# A minibinder on the strands and loops of a YdeI/OmpD-associated protein

The surface covered by this 85-residue minibinder ran across several strands of a bacterial YdeI/OmpD-associated family protein and onto the neighbouring helices and loops. It combined exposed backbone, a hydrophobic patch and scattered charges, which the binder met with its second and third helices. All structures and binding changes here were computed, and none was measured.

Target sequence: MTDLGDNLAVWHGASESVEGVPAIRAEHVQAWRDWLSANSYTVPEIWLIIHDRGAGTPSVGFHDAIEHALCFGWVDSRAVRRDHDSVYVAFAPRHPSTVWGPASRRRAERMIEAGLMRPPGQHLIDQARAAGTWEAPKDARARS

Starting binder: MPEELRKKIKEELIKELKKLEERLEKYRDEMSDEELKKILRKLQGEIGRIIEEATKILEPDDRSEVLEVFFEVKGKIKKYLRERR

Each round made one edit to the working design, meaning the best binder up to that point.

## The central patch and its surroundings

Round 1 tried p.Ser64Ile in helix 3, where serine rested against the target's Phe62. Taken alone, the variant was predicted to bind less tightly than the working design. Isoleucine reached the target's Ile66 as well as Phe62, so the contacts did not explain the loss, though the site may prefer something small and polar.

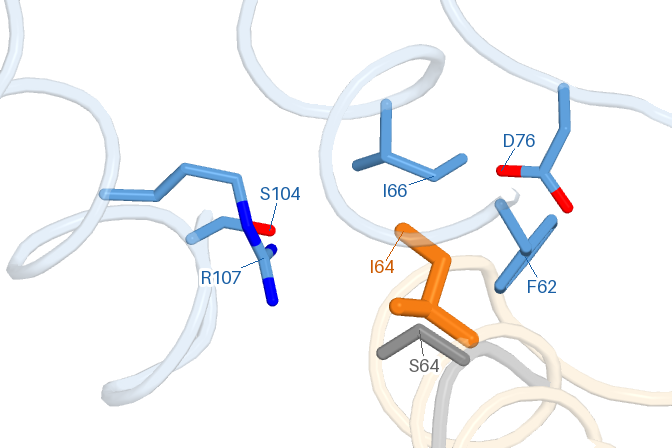
The p.Ser64Ile site, with the old side chain gray, the new one orange, and target residues including Phe62 and Ile66 blue. Throughout, dashed lines are the polar contacts of just the one model drawn; the description keeps to bonds found in a majority of the models.

Round 2 made p.Glu52Arg in helix 2. The glutamate touched the target's Val80 and held Arg81 by a salt bridge and a backbone hydrogen bond. The predicted outcome was a large loss of binding. Arginine only grazed the target's Ala79, while binder Thr55 lost its contacts and binder Asp61 lost a hydrogen bond. A long, positive side chain beside the target's Arg81 probably unsettled the wider interface.

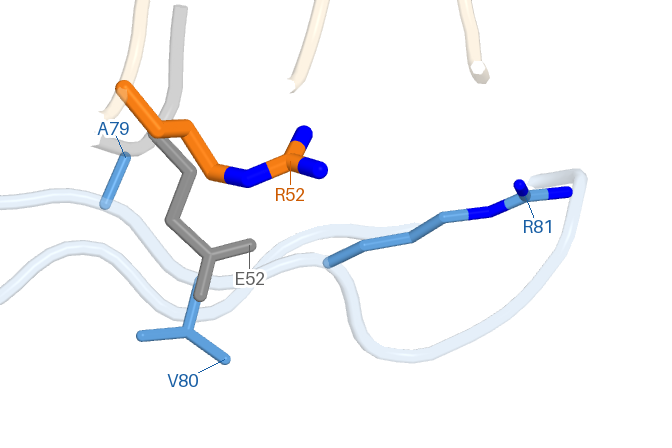
The p.Glu52Arg edit beside target Ala79, Val80 and Arg81.

Round 3 introduced p.Ile57Val at a helix 2 position with no lasting target contact. Carrying it, the binder was predicted to be stronger, and this became the working design. Valine made no stable contact either. Removing a methyl group may have eased the binder's own packing, but the interface offered no explanation.

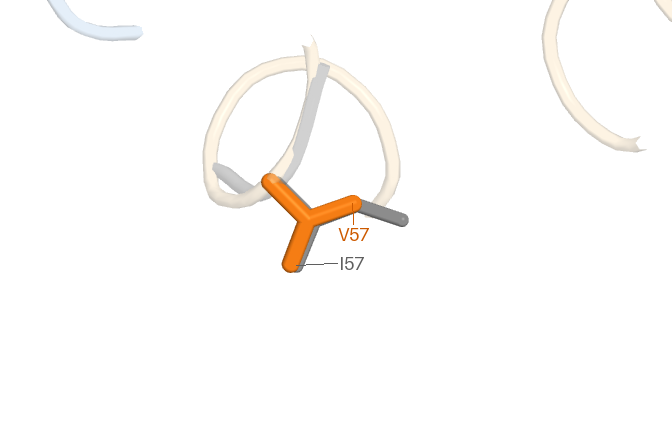
The p.Ile57Val site, with no target residue near enough to draw.

Round 4 tested p.Leu67Ile in helix 3, where leucine lay against the target's Phe62 and Ala79. The modelled grip neither tightened nor loosened, and leucine stayed. Isoleucine retained only the Phe62 contact; elsewhere, binder Gln44 gained a hydrogen bond and binder Glu52 lost one. Keeping a hydrophobic group against the aromatic ring was apparently sufficient.

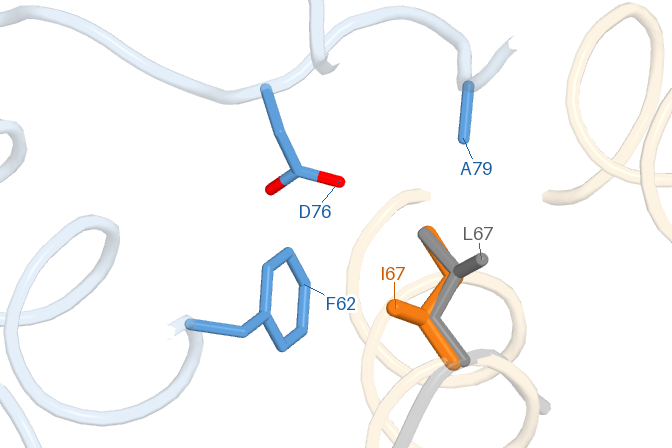
The p.Leu67Ile edit with target Phe62, Asp76 and Ala79.

Round 5 brought p.Glu52Ile, replacing the glutamate that engaged the target's Val80 and Arg81. The computed effect, judged against the working design, was a large reduction in binding. No reliable bound arrangement emerged. Besides removing polar contacts, the edit put branched bulk beside the target's strand, where it may have fitted poorly.

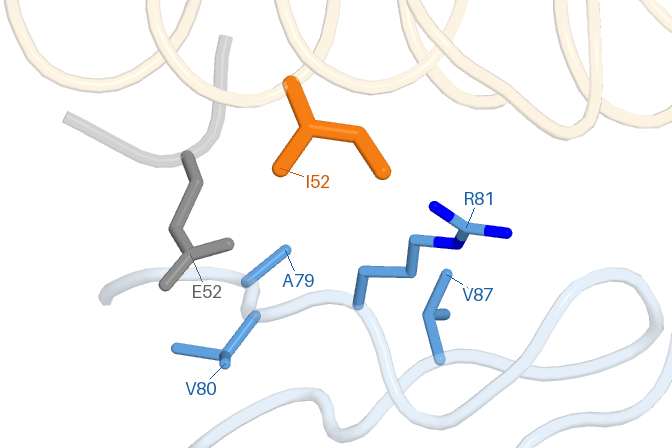
The p.Glu52Ile edit near target Val80, Arg81 and Val87.

Round 6 made p.Arg82Lys at the far end of helix 3, where arginine brushed the target's Arg53 and Gly54. The edit was predicted to leave binding unchanged and was not kept. Lysine found no regular partner, suggesting that the glancing contact had contributed little.

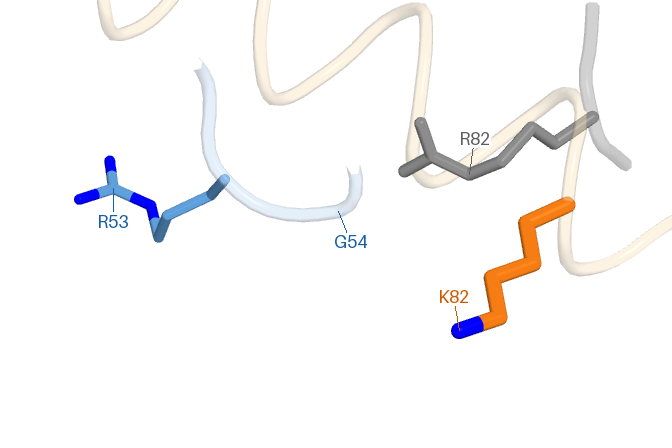
The p.Arg82Lys edit beside target Arg53 and Gly54.

Round 7 tried p.Leu67Lys, exchanging the leucine that covered the target's Phe62 and Ala79. On its own, this variant was expected to bind far less tightly. It could not be placed on the target with confidence. Since isoleucine had been tolerated, the likely problem was the cost of burying a charge in a hydrophobic patch.

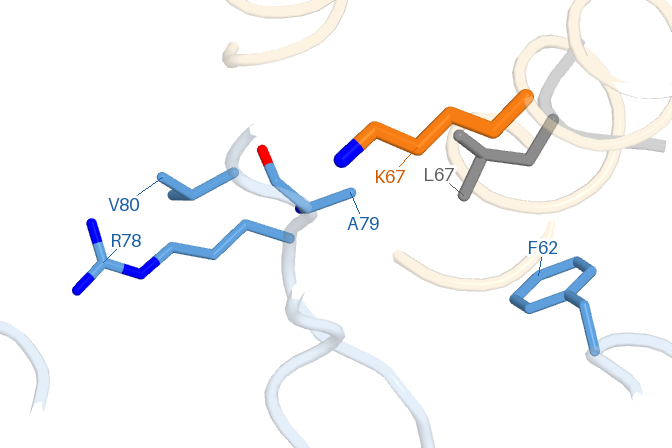
The p.Leu67Lys variant laid onto the earlier design's pose, with target Phe62 and Ala79.

## Helix 2 beside the target's Arg78

Round 8 introduced p.Lys56Asp, where lysine leaned on the target's Arg78 despite their shared positive charge. The computed outcome was a severe loss of binding. The model gave no dependable complex, although charge alone would have favored the swap. Aspartate may have been too short to replace lysine's packing, and it is also a poorer helix former.

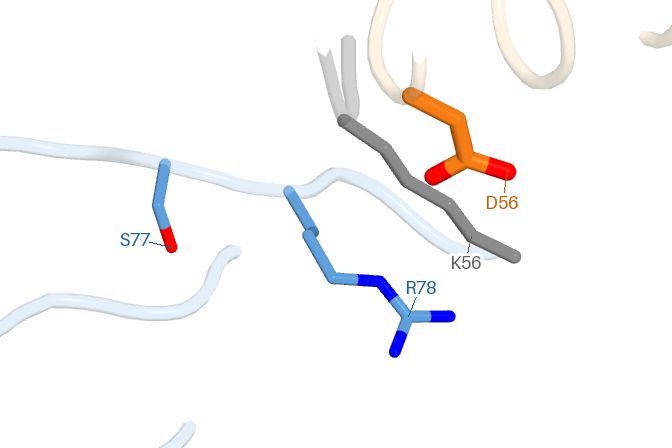
The p.Lys56Asp edit with target Ser77 and Arg78.

Round 9 tested p.Thr55Ile. Threonine sat against the target's Arg78 and hydrogen-bonded to the backbone of its Ala79. With this edit, the binder was predicted to be much weaker. Its position on the target became uncertain. Isoleucine is larger and lacks a hydroxyl, so it plausibly crowded the strand while leaving a backbone group unpaired.

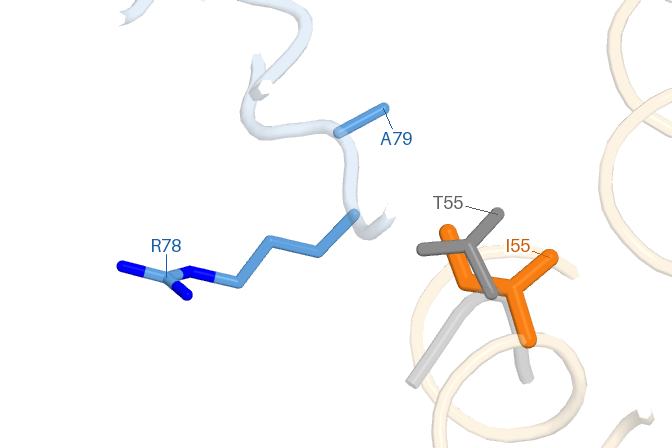
The p.Thr55Ile edit beside target Arg78 and Ala79.

## The start of helix 3

Round 10 made p.Asp61Pro. Aspartate nestled against the target's Gly101, Ala103 and Ser104, hydrogen-bonding to the backbone of the latter two and to the serine hydroxyl. The predicted grip loosened sharply. No convincing complex remained. Aspartate probably capped the start of that target helix by accepting bonds from exposed amides, which a proline side chain cannot do.

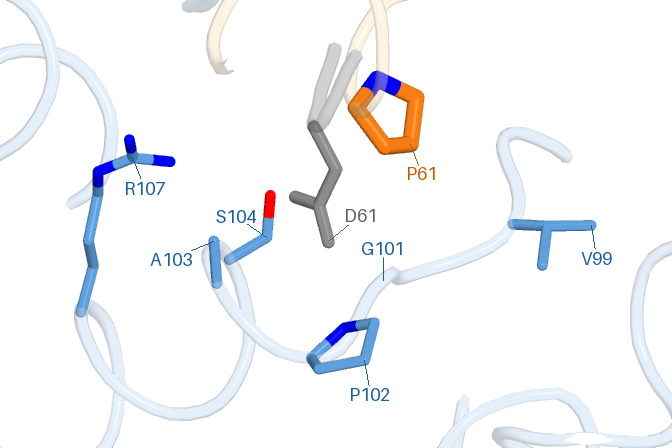
The p.Asp61Pro edit with target Gly101, Ala103 and Ser104.

Round 11 tried p.Pro60Glu, where proline touched the target's Val75 and Thr98. The modelled effect on binding was an improvement, and the edit joined the working design. Glutamate kept the Val75 contact and formed a salt bridge with the target's Arg94, while binder Gln44 and Arg82 gained hydrogen bonds. Placing an acid beside this basic surface was the likeliest benefit.

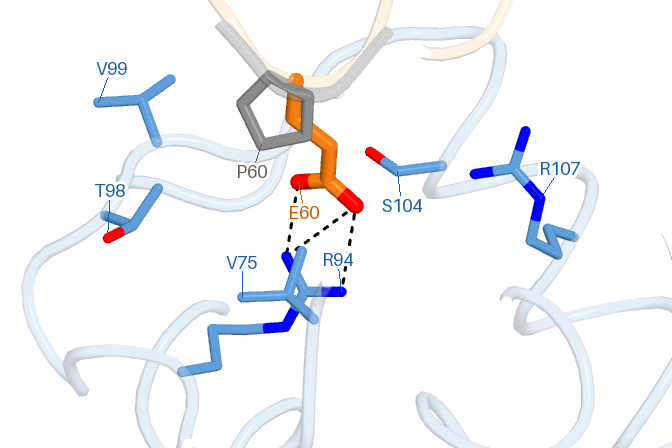
The p.Pro60Glu edit among target Val75, Arg94, Thr98 and Arg107.

Round 12 applied p.Glu60Phe to that glutamate, now engaging the target's Val75 and Arg94. Against the working design, the edit was predicted to leave a much poorer binder. No trustworthy binding geometry was found. Phenylalanine could not keep the salt bridge, and its ring may have been too bulky for a site that had accommodated proline.

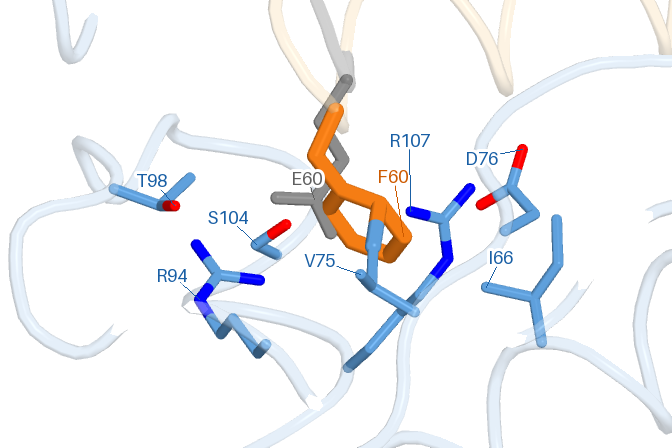
The p.Glu60Phe edit near target Val75, Arg94 and Arg107.

Round 13 tested p.Asp61Glu, lengthening the acid that hydrogen-bonded to the target's Ala103 and Ser104. By itself, the variant was expected to bind less tightly. Glutamate preserved the backbone bonds but lost the one to the Ser104 side chain. Together with the proline result, this suggested that reach mattered as well as charge.

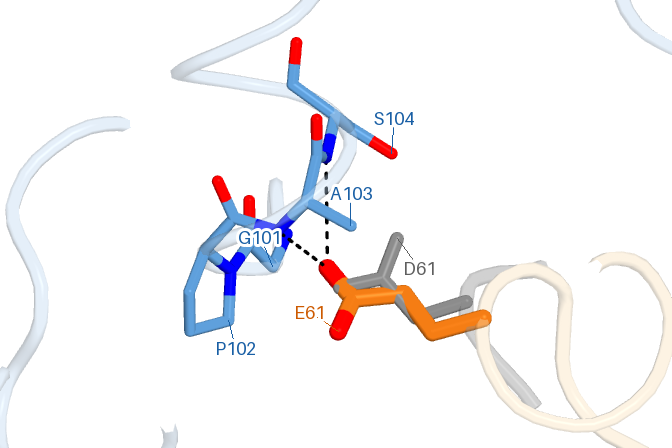
The p.Asp61Glu edit beside target Gly101, Ala103 and Ser104.

## The target's flanking loops and Arg81

Round 14 introduced p.Lys78Tyr in helix 3. Lysine formed salt bridges with the target's Asp52 and Asp85 and a hydrogen bond to its His84 backbone. The predicted outcome was a gain in binding, and the edit was kept. Tyrosine gave up those bonds and lay against the target's Asp52, Gly54 and Ala55, while binder Gln44 lost a hydrogen bond. A broad ring on small loop residues may have been worth more than exposed ion pairs.

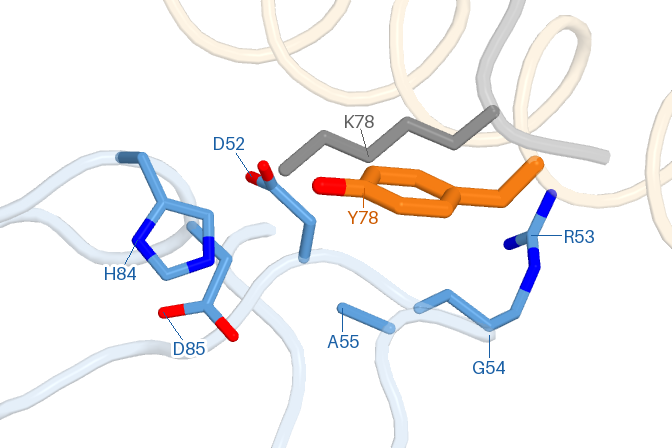
The p.Lys78Tyr edit with target Asp52, Gly54, Ala55 and Asp85.

Round 15 made p.Arg49Lys in helix 2, where arginine rested on the target's Arg81. Carrying it, the binder was modelled as no different, so arginine stayed. Lysine kept that contact, still pairing like charges, and hydrogen bonds rearranged around binder Gln44 and Gly45. Either long side chain seemed able to supply the packing.

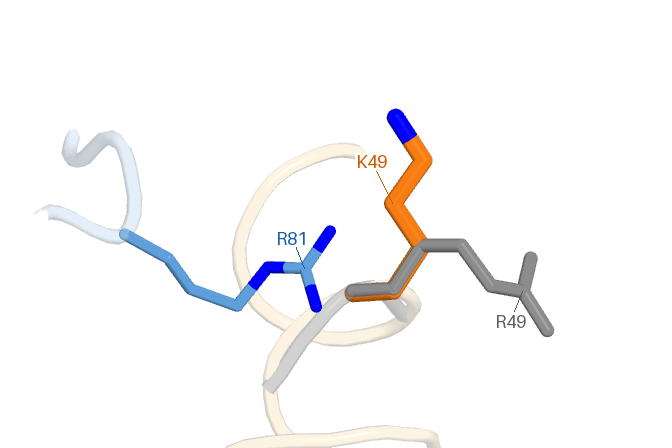
The p.Arg49Lys edit beside target Arg81.

Round 16 repeated p.Arg82Lys on the updated working design, whose arginine just skimmed the target's Gly54. The computed grip neither tightened nor loosened, and the edit was dropped. Lysine again made no persistent contact, as expected of a peripheral position.

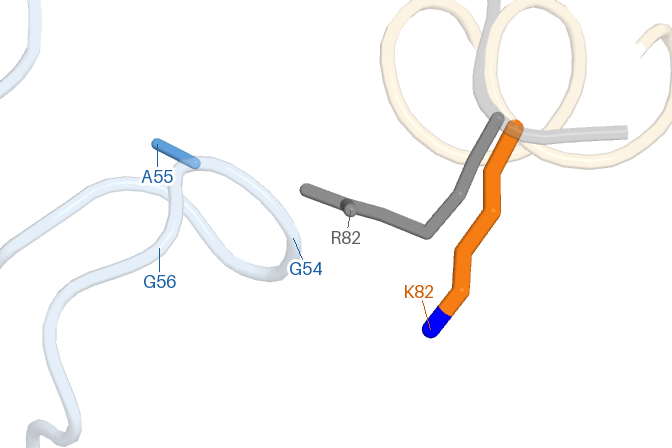
The p.Arg82Lys edit near target Gly54, Ala55 and Gly56.

Round 17 tried p.Glu52Ala, trimming the glutamate that touched the target's Val80 and bonded to its Arg81. The predicted effect was neutral, and glutamate was retained. Alanine only brushed the target's Ala79 and Val80, while binder Gln44 changed hydrogen-bond partners and binder Gly45 bonded to target Arg81, perhaps compensating. The salt bridge thus looked dispensable in this background, implying that arginine and isoleucine had suffered from the bulk or charge they introduced.

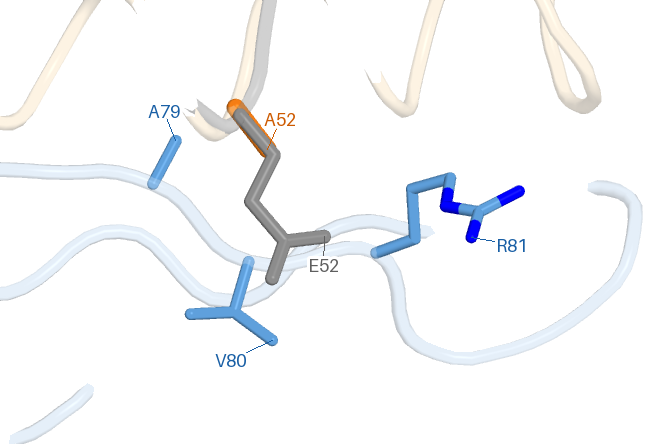
The p.Glu52Ala edit with target Ala79, Val80 and Arg81.

Round 18 tested p.Gly75Arg in helix 3, where glycine scarcely reached the target's Arg53. The edit was predicted to leave binding as it was and was not adopted. The new arginine settled against Arg53, but repulsion between like charges may have cancelled the added packing.

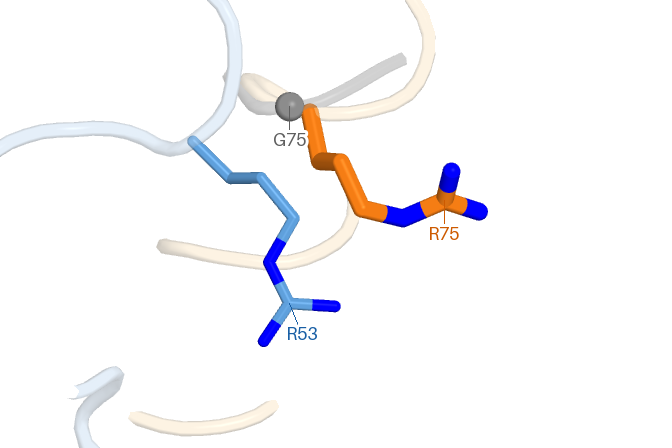
The p.Gly75Arg edit beside target Arg53.

## The whole interface

The best design carried p.Ile57Val, p.Pro60Glu and p.Lys78Tyr. It was predicted to bind far better than the starting binder, with a confidently modelled interface.

Final binder: MPEELRKKIKEELIKELKKLEERLEKYRDEMSDEELKKILRKLQGEIGRIIEEATKVLEEDDRSEVLEVFFEVKGKIYKYLRERR

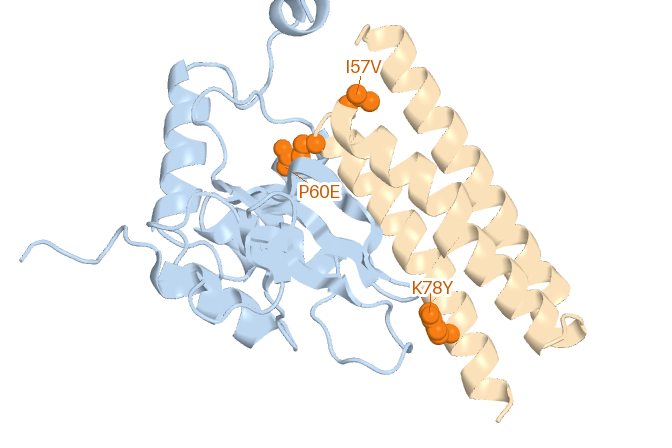
The final complex, with the target pale blue, the binder pale orange, and side chains that differ from the start as orange spheres.

The predictions favored two acids at the start of binder helix 3: Glu60, which in the final model paired with target Arg94 and Arg107, and Asp61, sized to bond with target Ala103 and Ser104. Further along, they favored a hydrophobic residue at binder position 67 against target Phe62, and tyrosine at 78 against the target's loop. Binder Arg63, Glu68, Phe71 and Lys74 also lined the interface but were never varied.

In binder helix 2, the predictions favored threonine's hydroxyl at 55, lysine over aspartate at 56, valine at 57, and glutamate or alanine at 52. They argued against arginine or branched bulk at 52, a buried charge at 67, a longer acid or proline at 61, and large hydrophobic replacements at 55, 60 and 64.